Biochemist: The target is the GyrI-like small molecule binding domain-containing protein from Syntrophobacter fumaroxidans, and the binder is a nanobody. Both are numbered straight along the chains shown.
Target sequence: MEPAAGVLVTTIDFKKQHKDLYRPPAGWPVLVDVPAMVFLMADGRGDPTKTPEFARTVETLFGIAYSLKSTFKKAGTFPDFVVPPLECLWWTDDSSSFSFRDLHSWRWTLMIRQPEHVEPVMVAEARKQLMVKKKDRALPDVRLEACEEGPAVQALHVGAYCDEHRTIEKMHALMMENGWIARGKHHEIYLNDPRRTVPEKLKTILRQPISRNE
Starting nanobody: QVQLVESGGGSVQAGGSLRLSCVASGDTLSISIYGWFRQAPGKEREGVAALIYALFKTYYADSVKGRFTVSLDNAKNTVYLQMNSLKPEDTALYYCAAARARHPFGSSKSDWEYWGQGTQVTVSA

Structure prediction before any mutation:
Amino acid sequence: MEPAAGVLVTTIDFKKQHKDLYRPPAGWPVLVDVPAMVFLMADGRGDPTKTPEFARTVETLFGIAYSLKSTFKKAGTFPDFVVPPLECLWWTDDSSSFSFRDLHSWRWTLMIRQPEHVEPVMVAEARKQLMVKKKDRALPDVRLEACEEGPAVQALHVGAYCDEHRTIEKMHALMMENGWIARGKHHEIYLNDPRRTVPEKLKTILRQPISRNE
Amino acid sequence: QVQLVESGGGSVQAGGSLRLSCVASGDTLSISIYGWFRQAPGKEREGVAALIYALFKTYYADSVKGRFTVSLDNAKNTVYLQMNSLKPEDTALYYCAAARARHPFGSSKSDWEYWGQGTQVTVSA
Repeated sequence: MEPAAGVLVTTIDFKKQHKDLYRPPAGWPVLVDVPAMVFLMADGRGDPTKTPEFARTVETLFGIAYSLKSTFKKAGTFPDFVVPPLECLWWTDDSSSFSFRDLHSWRWTLMIRQPEHVEPVMVAEARKQLMVKKKDRALPDVRLEACEEGPAVQALHVGAYCDEHRTIEKMHALMMENGWIARGKHHEIYLNDPRRTVPEKLKTILRQPISRNE
Repeated sequence: QVQLVESGGGSVQAGGSLRLSCVASGDTLSISIYGWFRQAPGKEREGVAALIYALFKTYYADSVKGRFTVSLDNAKNTVYLQMNSLKPEDTALYYCAAARARHPFGSSKSDWEYWGQGTQVTVSA
């Protein structure tokens, strides 16, 4: 239901509206219940440090997100929103193609959360406009997809990405203490820009969906 | 620097079970993936099992799926390979291996970095 006429419609800022999901306490993992959310998503494969595909996909996702934000501000029909942090799901193929000889065979889905009123036709149009602006017909495919992770363990990692094992071990310990089984995909939420933040000050939310009765 | 020491090998009849242990020492908090490999006489060394605890995933070679289980006891810095329903073709020298954090933004290594000396498993008919 839209707010009544004359009621201020505030800018959507997911980090402020869902503090339990975006401001976990430093140090200790916690159980959270992650509701259904809608994301711009794009898939890829391989080592981000060896190919430009990852960086190009990140740029494309933000290009589309800011294009949607600009469109909504201009039209005035929906609330403005703060473009939320970049997120990524990380996994490896589990059926047949894990390689004992290539430890960089990760798959990834890059994501940016969107407000509910974003629809697929709006994303397709924003992508077309971005293709024209950048003069690039081979931009990554981007889809709009709903995702509900449900119960999950998450923790705030402060520090370099290569030190994430220290935080993941604490998450694993909590899961073992409670008999919770890992489910779904490893999820990272990048709260600051690694190009502008020294490694010691990076903040990344690590999230692992779980099953309580597996 | 990480050092890996395997134990638990031995001789067993077909259909039997063994549990291999690999104790890790040194800077073990930097390890994000453990693996078990094996090498039979006259054959190339092959991967058997891997545990990627950053992803909460385990992987197995097709020849051992359903029979072998890899696990980690962080309190003891020990990775295990539980081998059940052993067959003569499982006879090999078994190696523990490890690699440091493989976060795509910060990983500088793509290969197994640390190896144990191996422990012999012999399965008789």
Structures and outcomes alike are computed, not measured: every verdict on binding is read from modelled complexes.

Biochemist: In CDR1, I33 lies against the target's L103. Does I33V do anything to binding at all?

Structural biologist: Not really; it is predicted to be neutral, so the starting design stands. V33 only grazes the target's L103, and binder Y53 loses its contact with the target's I168, while S110 gains a hydrogen bond to the target's K50. Valine is slightly smaller but still greasy, which probably explains why so little changes.

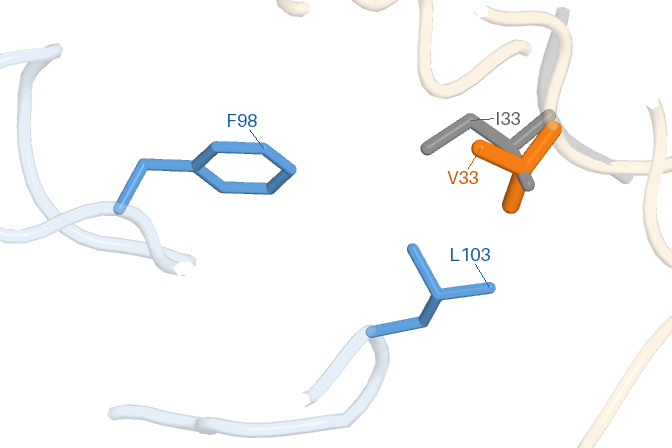
Close-up of I33V, with the old side chain in gray, the new one in orange and the target's F98 and L103 in blue. Only one of the repeated predictions is pictured each time, with dashes for its possible hydrogen bonds; only those that persist from model to model count as bonds in the text.

Biochemist: A99, in CDR3, makes only slight contact with the target's L103. Would A99I be a gain or a loss for binding to the target?

Structural biologist: Neither one, by prediction, and A99 stays. I99 does press against the target's L103, and binder F105 picks up W90 on the target. Against that, binder S110 loses its backbone-to-backbone hydrogen bond with L103. The extra greasy contact is perhaps offset by that lost bond.

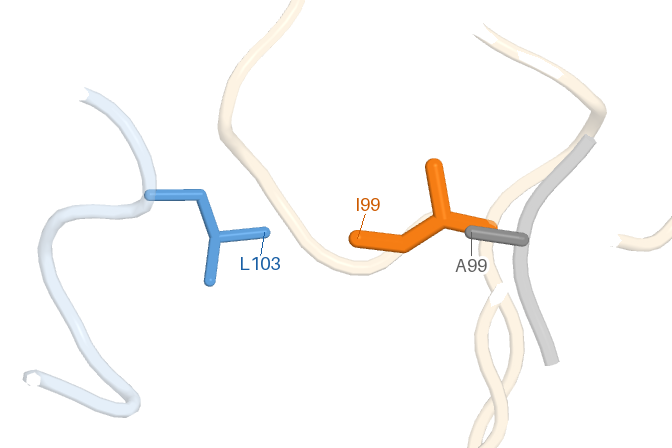
Close-up of A99I beside the target's L103.

Biochemist: Further along CDR3, S110 shares a backbone-to-backbone hydrogen bond with the target's L103 and rests on its H104. I would like to know whether S110G tends to improve or spoil binding.

Structural biologist: It tends to improve it, the models predict, and G110 is carried forward. The backbone bond to L103 survives, but the contact with H104 goes. Elsewhere, binder F105 gains the target's W90, while Y53, H103 and P104 each lose a contact. Glycine has no side chain to lose here, since the bond that remains is made by the backbone; why the design improves is not clear from the contacts.

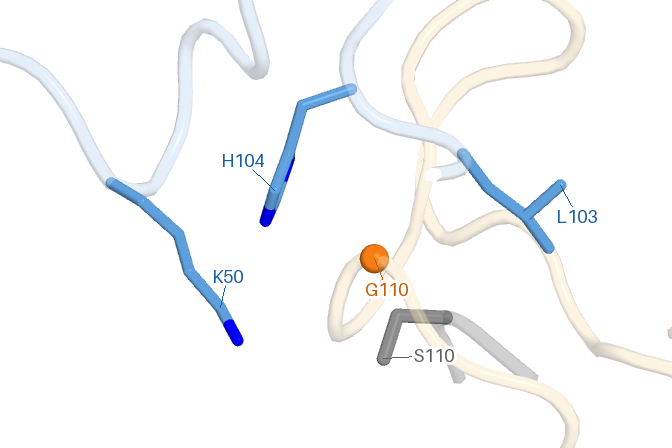
Close-up of S110G with the target's K50, L103 and H104.

Biochemist: Y59, in CDR2, hydrogen-bonds to the target's T92 and lies against its S95 and F98. Does Y59T strengthen or weaken the complex?

Structural biologist: Neither, according to the prediction, so Y59 is kept. T59 still touches the target's F98 but gives up the bond to T92. Neighbouring binder residues I52, Y53 and L55 gain contacts, which may make up for the smaller side chain.

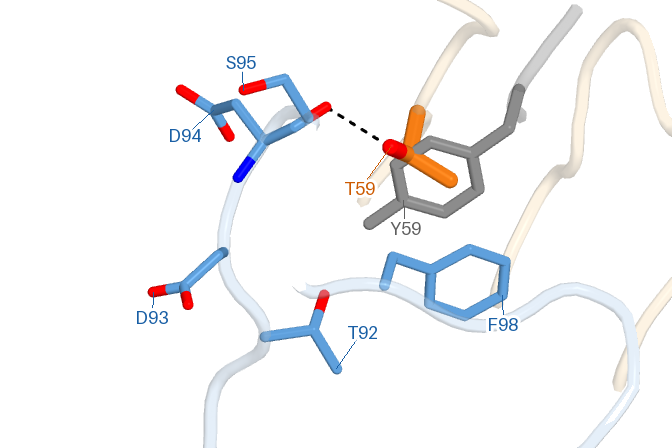
Close-up of Y59T with the target's T92, D93, D94, S95 and F98.

Biochemist: Also in CDR2, Y53 now skims the target's H165, E169 and H172. Does Y53W do anything to binding?

Structural biologist: Yes, it is predicted to strengthen it, and W53 joins the best design so far. The tryptophan lies firmly against the target's H165, I168, E169 and H172. Binder I52 and L55 let go of the target's W106, but the balance is favorable. Tryptophan's larger aromatic surface likely covers this patch better than tyrosine's.

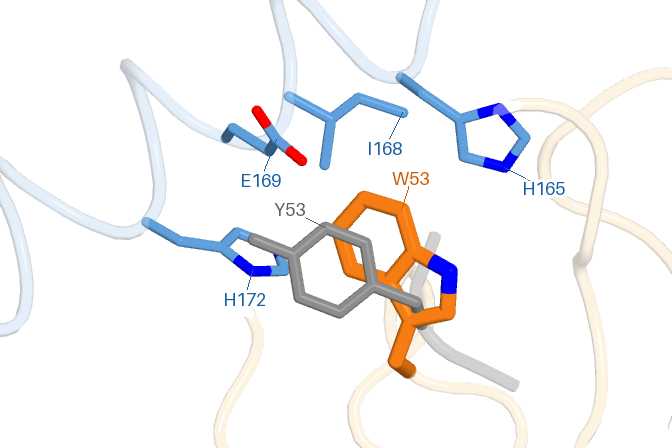
Close-up of Y53W with the target's H165, I168, E169 and H172.

Biochemist: Back in CDR3, S107 touches the target's L103. Would S107I be a gain or a loss?

Structural biologist: A loss, by prediction, and S107 remains. I107 turns to the target's W106 instead. Binder S108 loses its backbone hydrogen bond to the target's K50, while R102 and P104 lose Y161 and H186. Binder E44, I52 and L55 gain contacts, so the list is mixed and doesn't settle the cause.

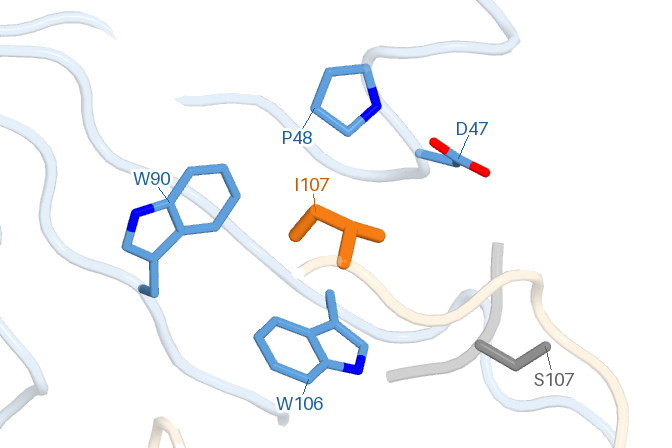
Close-up of S107I, the old binder laid onto the new pose, with the target's D47, P48, W90 and W106.

Biochemist: In CDR1, L29 reaches the target only through a backbone hydrogen bond to H165. Does L29D tend to improve or spoil binding?

Structural biologist: It tends to spoil it, the models suggest, so L29 stays. That is surprising locally: D29 keeps the backbone bond, adds a side-chain hydrogen bond to the target's H165 and forms a salt bridge with its R166. Meanwhile W53 loses its packing against H165 and I168. An acid beside an arginine is sensible chemistry, yet the contacts don't explain the poorer result.

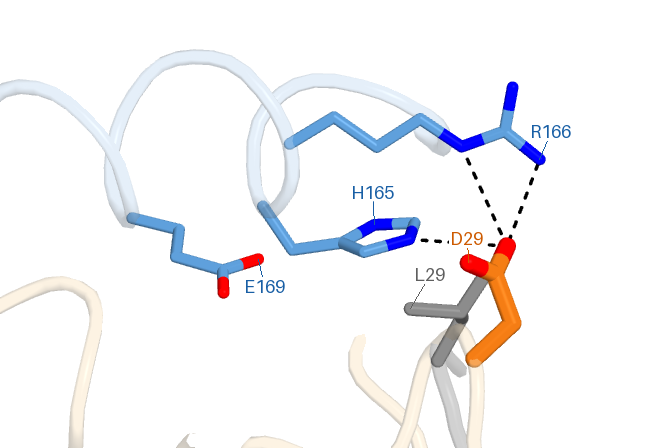
Close-up of L29D with the target's H165, R166 and E169.

Biochemist: G106, in CDR3, has only faint contact with the target's L103 and W106. Does G106I strengthen or weaken the complex?

Structural biologist: Neither, as predicted, and G106 is retained. I106 rests on the target's W90 and W106, and binder R102 gains a salt bridge with the target's D47. The S108, R102 and P104 contacts that vanished with S107I vanish here too, so their loss alone cannot account for that earlier setback. Here the new greasy contact may compensate.

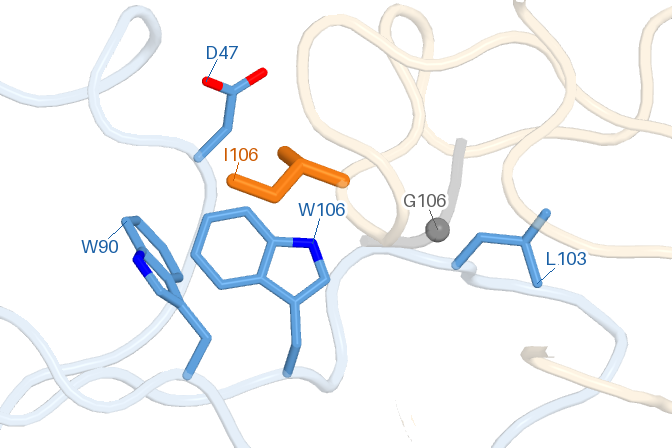
Close-up of G106I with the target's D47, W90, L103 and W106.

Biochemist: A54, in CDR2, sits against the target's I168. Does A54I do anything to binding?

Structural biologist: Yes, it weakens it, on the predictions, and A54 is kept. I54 still contacts I168, but binder I33 loses the target's F98, R102 loses Y161 and P104 loses H186. P104 finds the target's F54 and Y190 instead. The bulkier side chain may not fit this pose without disturbing its neighbours.

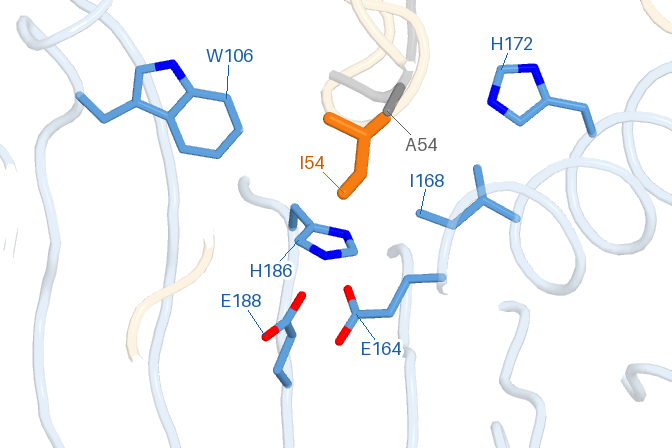
Close-up of A54I with the target's W106, E164, I168, H172, H186 and E188.

Biochemist: The next round combines S30I, S32Y and Y59D. In the best design so far, S30 brushes the target's H165, S32 has no steady contact, and Y59 bonds to T92 and the backbone of D93 while touching S95 and F98. Would the set be a gain or a loss?

Structural biologist: A loss, and a large one, by prediction; none of the set is carried forward. The model no longer settles on a trustworthy placement, so no new contacts can be read. Y59D puts an acid near the target's D93 and D94, where like charges would repel, but nothing separates its effect from the CDR1 replacements.

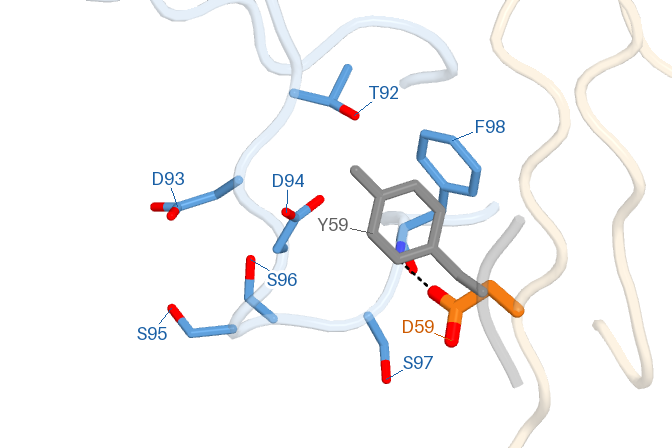
Close-up of Y59D with the target's T92, D93, D94, S95, S96, S97 and F98.

Biochemist: Another combination: A54S, A99V and H103P. A54 lies on the target's I168, A99 lightly meets L103, and H103, in CDR3, rests on H165. Does the set tend to improve or spoil binding?

Structural biologist: It tends to spoil it, according to the models, and all three original residues stay. S54 has only weak contact with the target's W106, I168 and H186, and P103 just reaches C162. V99 does gain L103, but binder I33 loses both F98 and L103. Greasy and aromatic contact may be thinner overall, though no single replacement can be blamed.

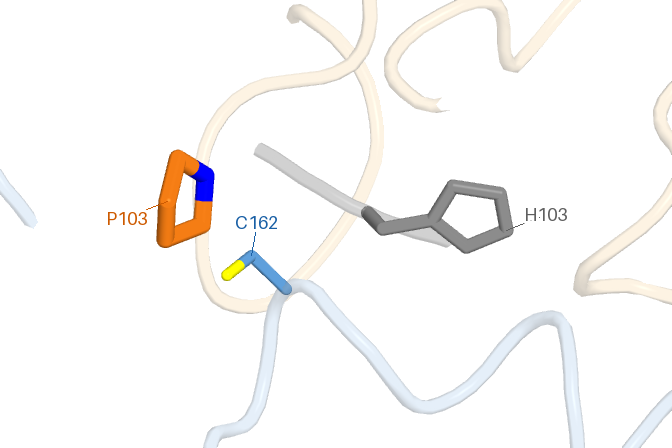
Close-up of H103P, the old binder laid onto the new pose, with the target's C162.

Biochemist: Now L29D and A54I return together, joined by S32N. L29 has its backbone bond to the target's H165, S32 has no steady contact, and A54 touches I168. Does this trio strengthen or weaken the complex?

Structural biologist: It strengthens it, on prediction, and all three are carried forward. The binder's pose shifts. D29 hydrogen-bonds to the target's H165, N32 lightly meets that same residue, and I54 reaches W106 as well as I168. L29D and A54I each looked harmful alone, so the benefit seems to depend on the combination. S32N was not tried by itself, so its share is unknown.

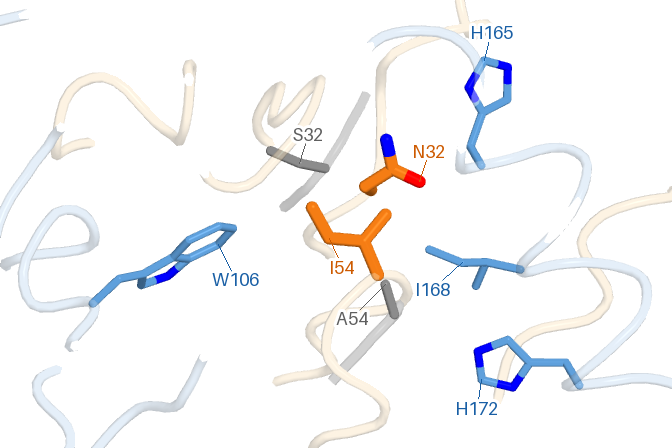
Close-up of A54I and S32N with the target's W106, H165, I168 and H172.

Biochemist: With that trio in place, D29 holds its hydrogen bond to the target's H165. Does D29S do anything to binding?

Structural biologist: Yes, it is predicted to weaken it, so D29 stays. S29 merely brushes H165. W53 gains contact with the target's H165 and I168 and a hydrogen bond to H172, yet that doesn't rescue the design. Serine is polar but uncharged, and the loss of the acid near H165 and R166 is the likely reason.

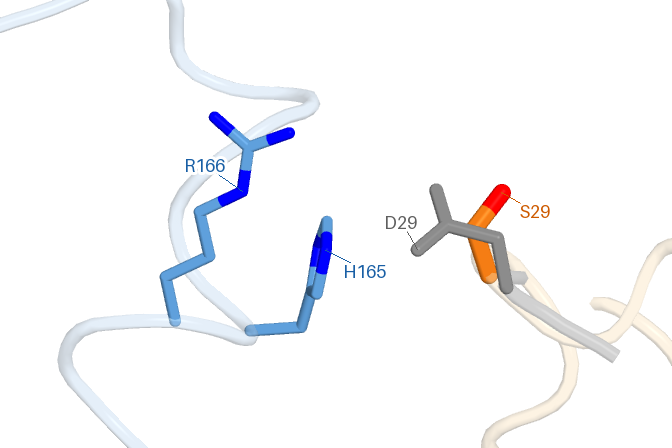
Close-up of D29S with the target's H165 and R166.

Biochemist: In CDR3, P104V, G106I and S107A come together. P104 lightly touches the target's W90, W106 and E188, G106 skims D47, and S107 skims D47 and W106. Would they be a gain or a loss?

Structural biologist: Neither one, as modelled, and the original residues remain. V104 rests more firmly on the target's W90 and W106, while I106 and A107 have no steady contact. Binder I54 loses W106. Gains and losses may simply cancel, and the separate effects can't be told apart.

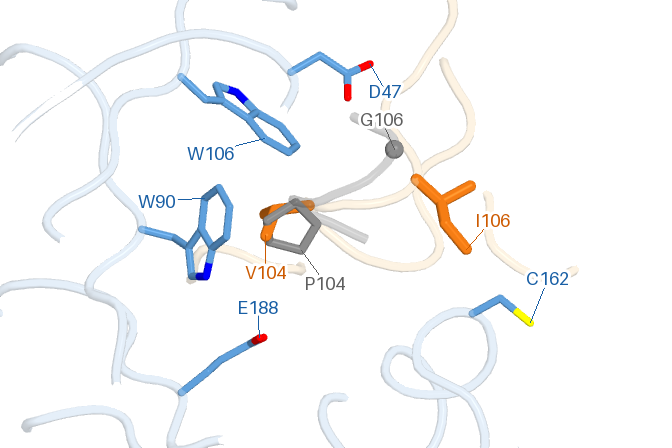
Close-up of P104V and G106I with the target's D47, W90, W106, C162 and E188.

Biochemist: F105, in CDR3, lies among the target's P48, W90, Y161 and Y190. Does F105L tend to improve or spoil binding?

Structural biologist: It tends to spoil it, by prediction, and F105 is kept. L105 still meets all of those residues and adds the target's F54, but binder I52 and I54 lose W106. Leucine is greasy but not aromatic, so it may pair less well with this ring-rich surface.

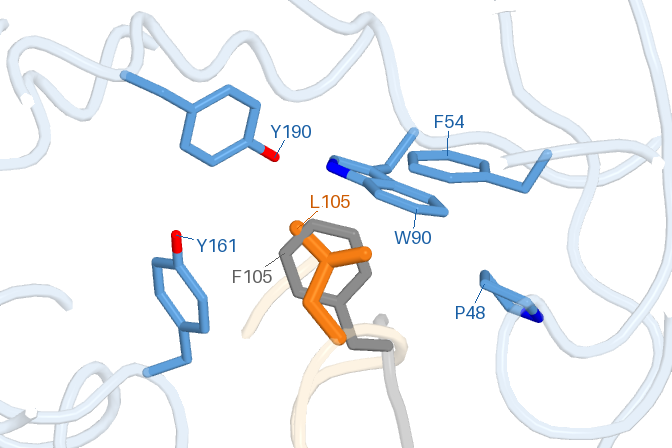
Close-up of F105L with the target's P48, F54, W90, Y161 and Y190.

Biochemist: F56, in CDR2, is surrounded by the target's I168, M171, H172, M175 and Q208. Does F56L strengthen or weaken the complex?

Structural biologist: It weakens it, and by a wide margin in the predictions, so F56 stays. L56 keeps H172 and M175 and gains A182, but loses I168, M171 and Q208. Nearby, W53 loses its backbone bond to H172 and K57 its bond to the backbone of G184. The smaller, non-aromatic side chain probably fills this greasy site poorly.

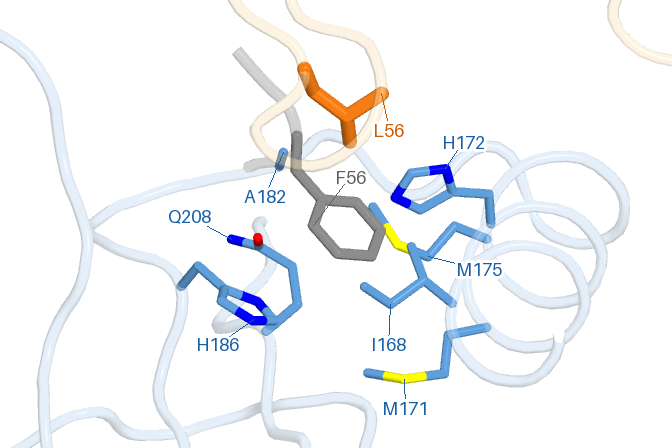
Close-up of F56L with the target's I168, M171, H172, M175, A182, H186 and Q208.

Biochemist: S30, in CDR1, has no steady target contact in the best design so far. Does S30G do anything to binding?

Structural biologist: Yes, it is predicted to strengthen it, and G30 is carried forward. G30 itself only grazes the target's H165. The clearer gains lie elsewhere: W53 hydrogen-bonds to the target's E169, and R102 forms a backbone-to-backbone bond with H165 and packs against it. Glycine's small size may let the loops settle closer, but the contacts don't prove that.

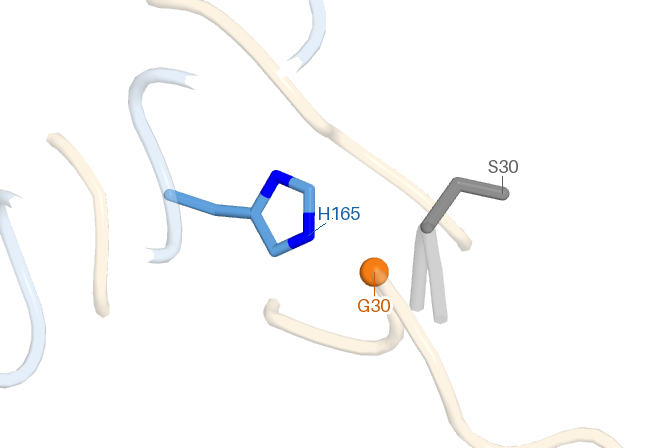
Close-up of S30G beside the target's H165.

Biochemist: Where does that leave the overall best?

Structural biologist: It is this last design, carrying L29D, S30G, S32N, Y53W, A54I and S110G. It is predicted to bind far better than the start, with a confidently modelled interface.
Final nanobody: QVQLVESGGGSVQAGGSLRLSCVASGDTDGINIYGWFRQAPGKEREGVAALIWILFKTYYADSVKGRFTVSLDNAKNTVYLQMNSLKPEDTALYYCAAARARHPFGSSKGDWEYWGQGTQVTVSA

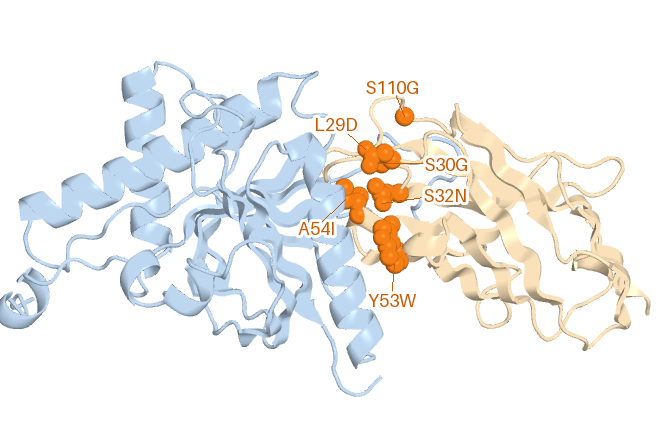
The whole final complex, with the target in pale blue, the binder in pale orange and the side chains that differ from the start as orange spheres.

Biochemist: So what does this target want from a binder?

Structural biologist: The predictions favor large aromatic side chains at the main greasy contacts. F56 matters most clearly: it fills the site around the target's I168, M171, H172 and M175, and leucine there is costly. W53 beats tyrosine beside H172 and E169, and F105 beats leucine against P48 and W90.

In CDR1, an acid at position 29 suits the target's H165 and R166, but only alongside N32 and I54; by itself it looked harmful. The same caution applies to isoleucine at 54, which reaches W106, H165 and I168 in the final pose. Glycine is favored at 30, and also at 110, where the backbone holds L103.

Some positions are forgiving: valine at 33, isoleucine at 99 or 106 and threonine at 59 each changed little. L55, against the target's W90, W91, W106 and H186, and W112, on L103, look important in the model but were never varied.

As for what to avoid, the predictions speak against shrinking F56 or F105, replacing D29 with serine once its partners are in place, and putting isoleucine at 107. An acid at 59, close to the target's D93 and D94, and proline at 103 are also doubtful, though each appeared only in a losing combination.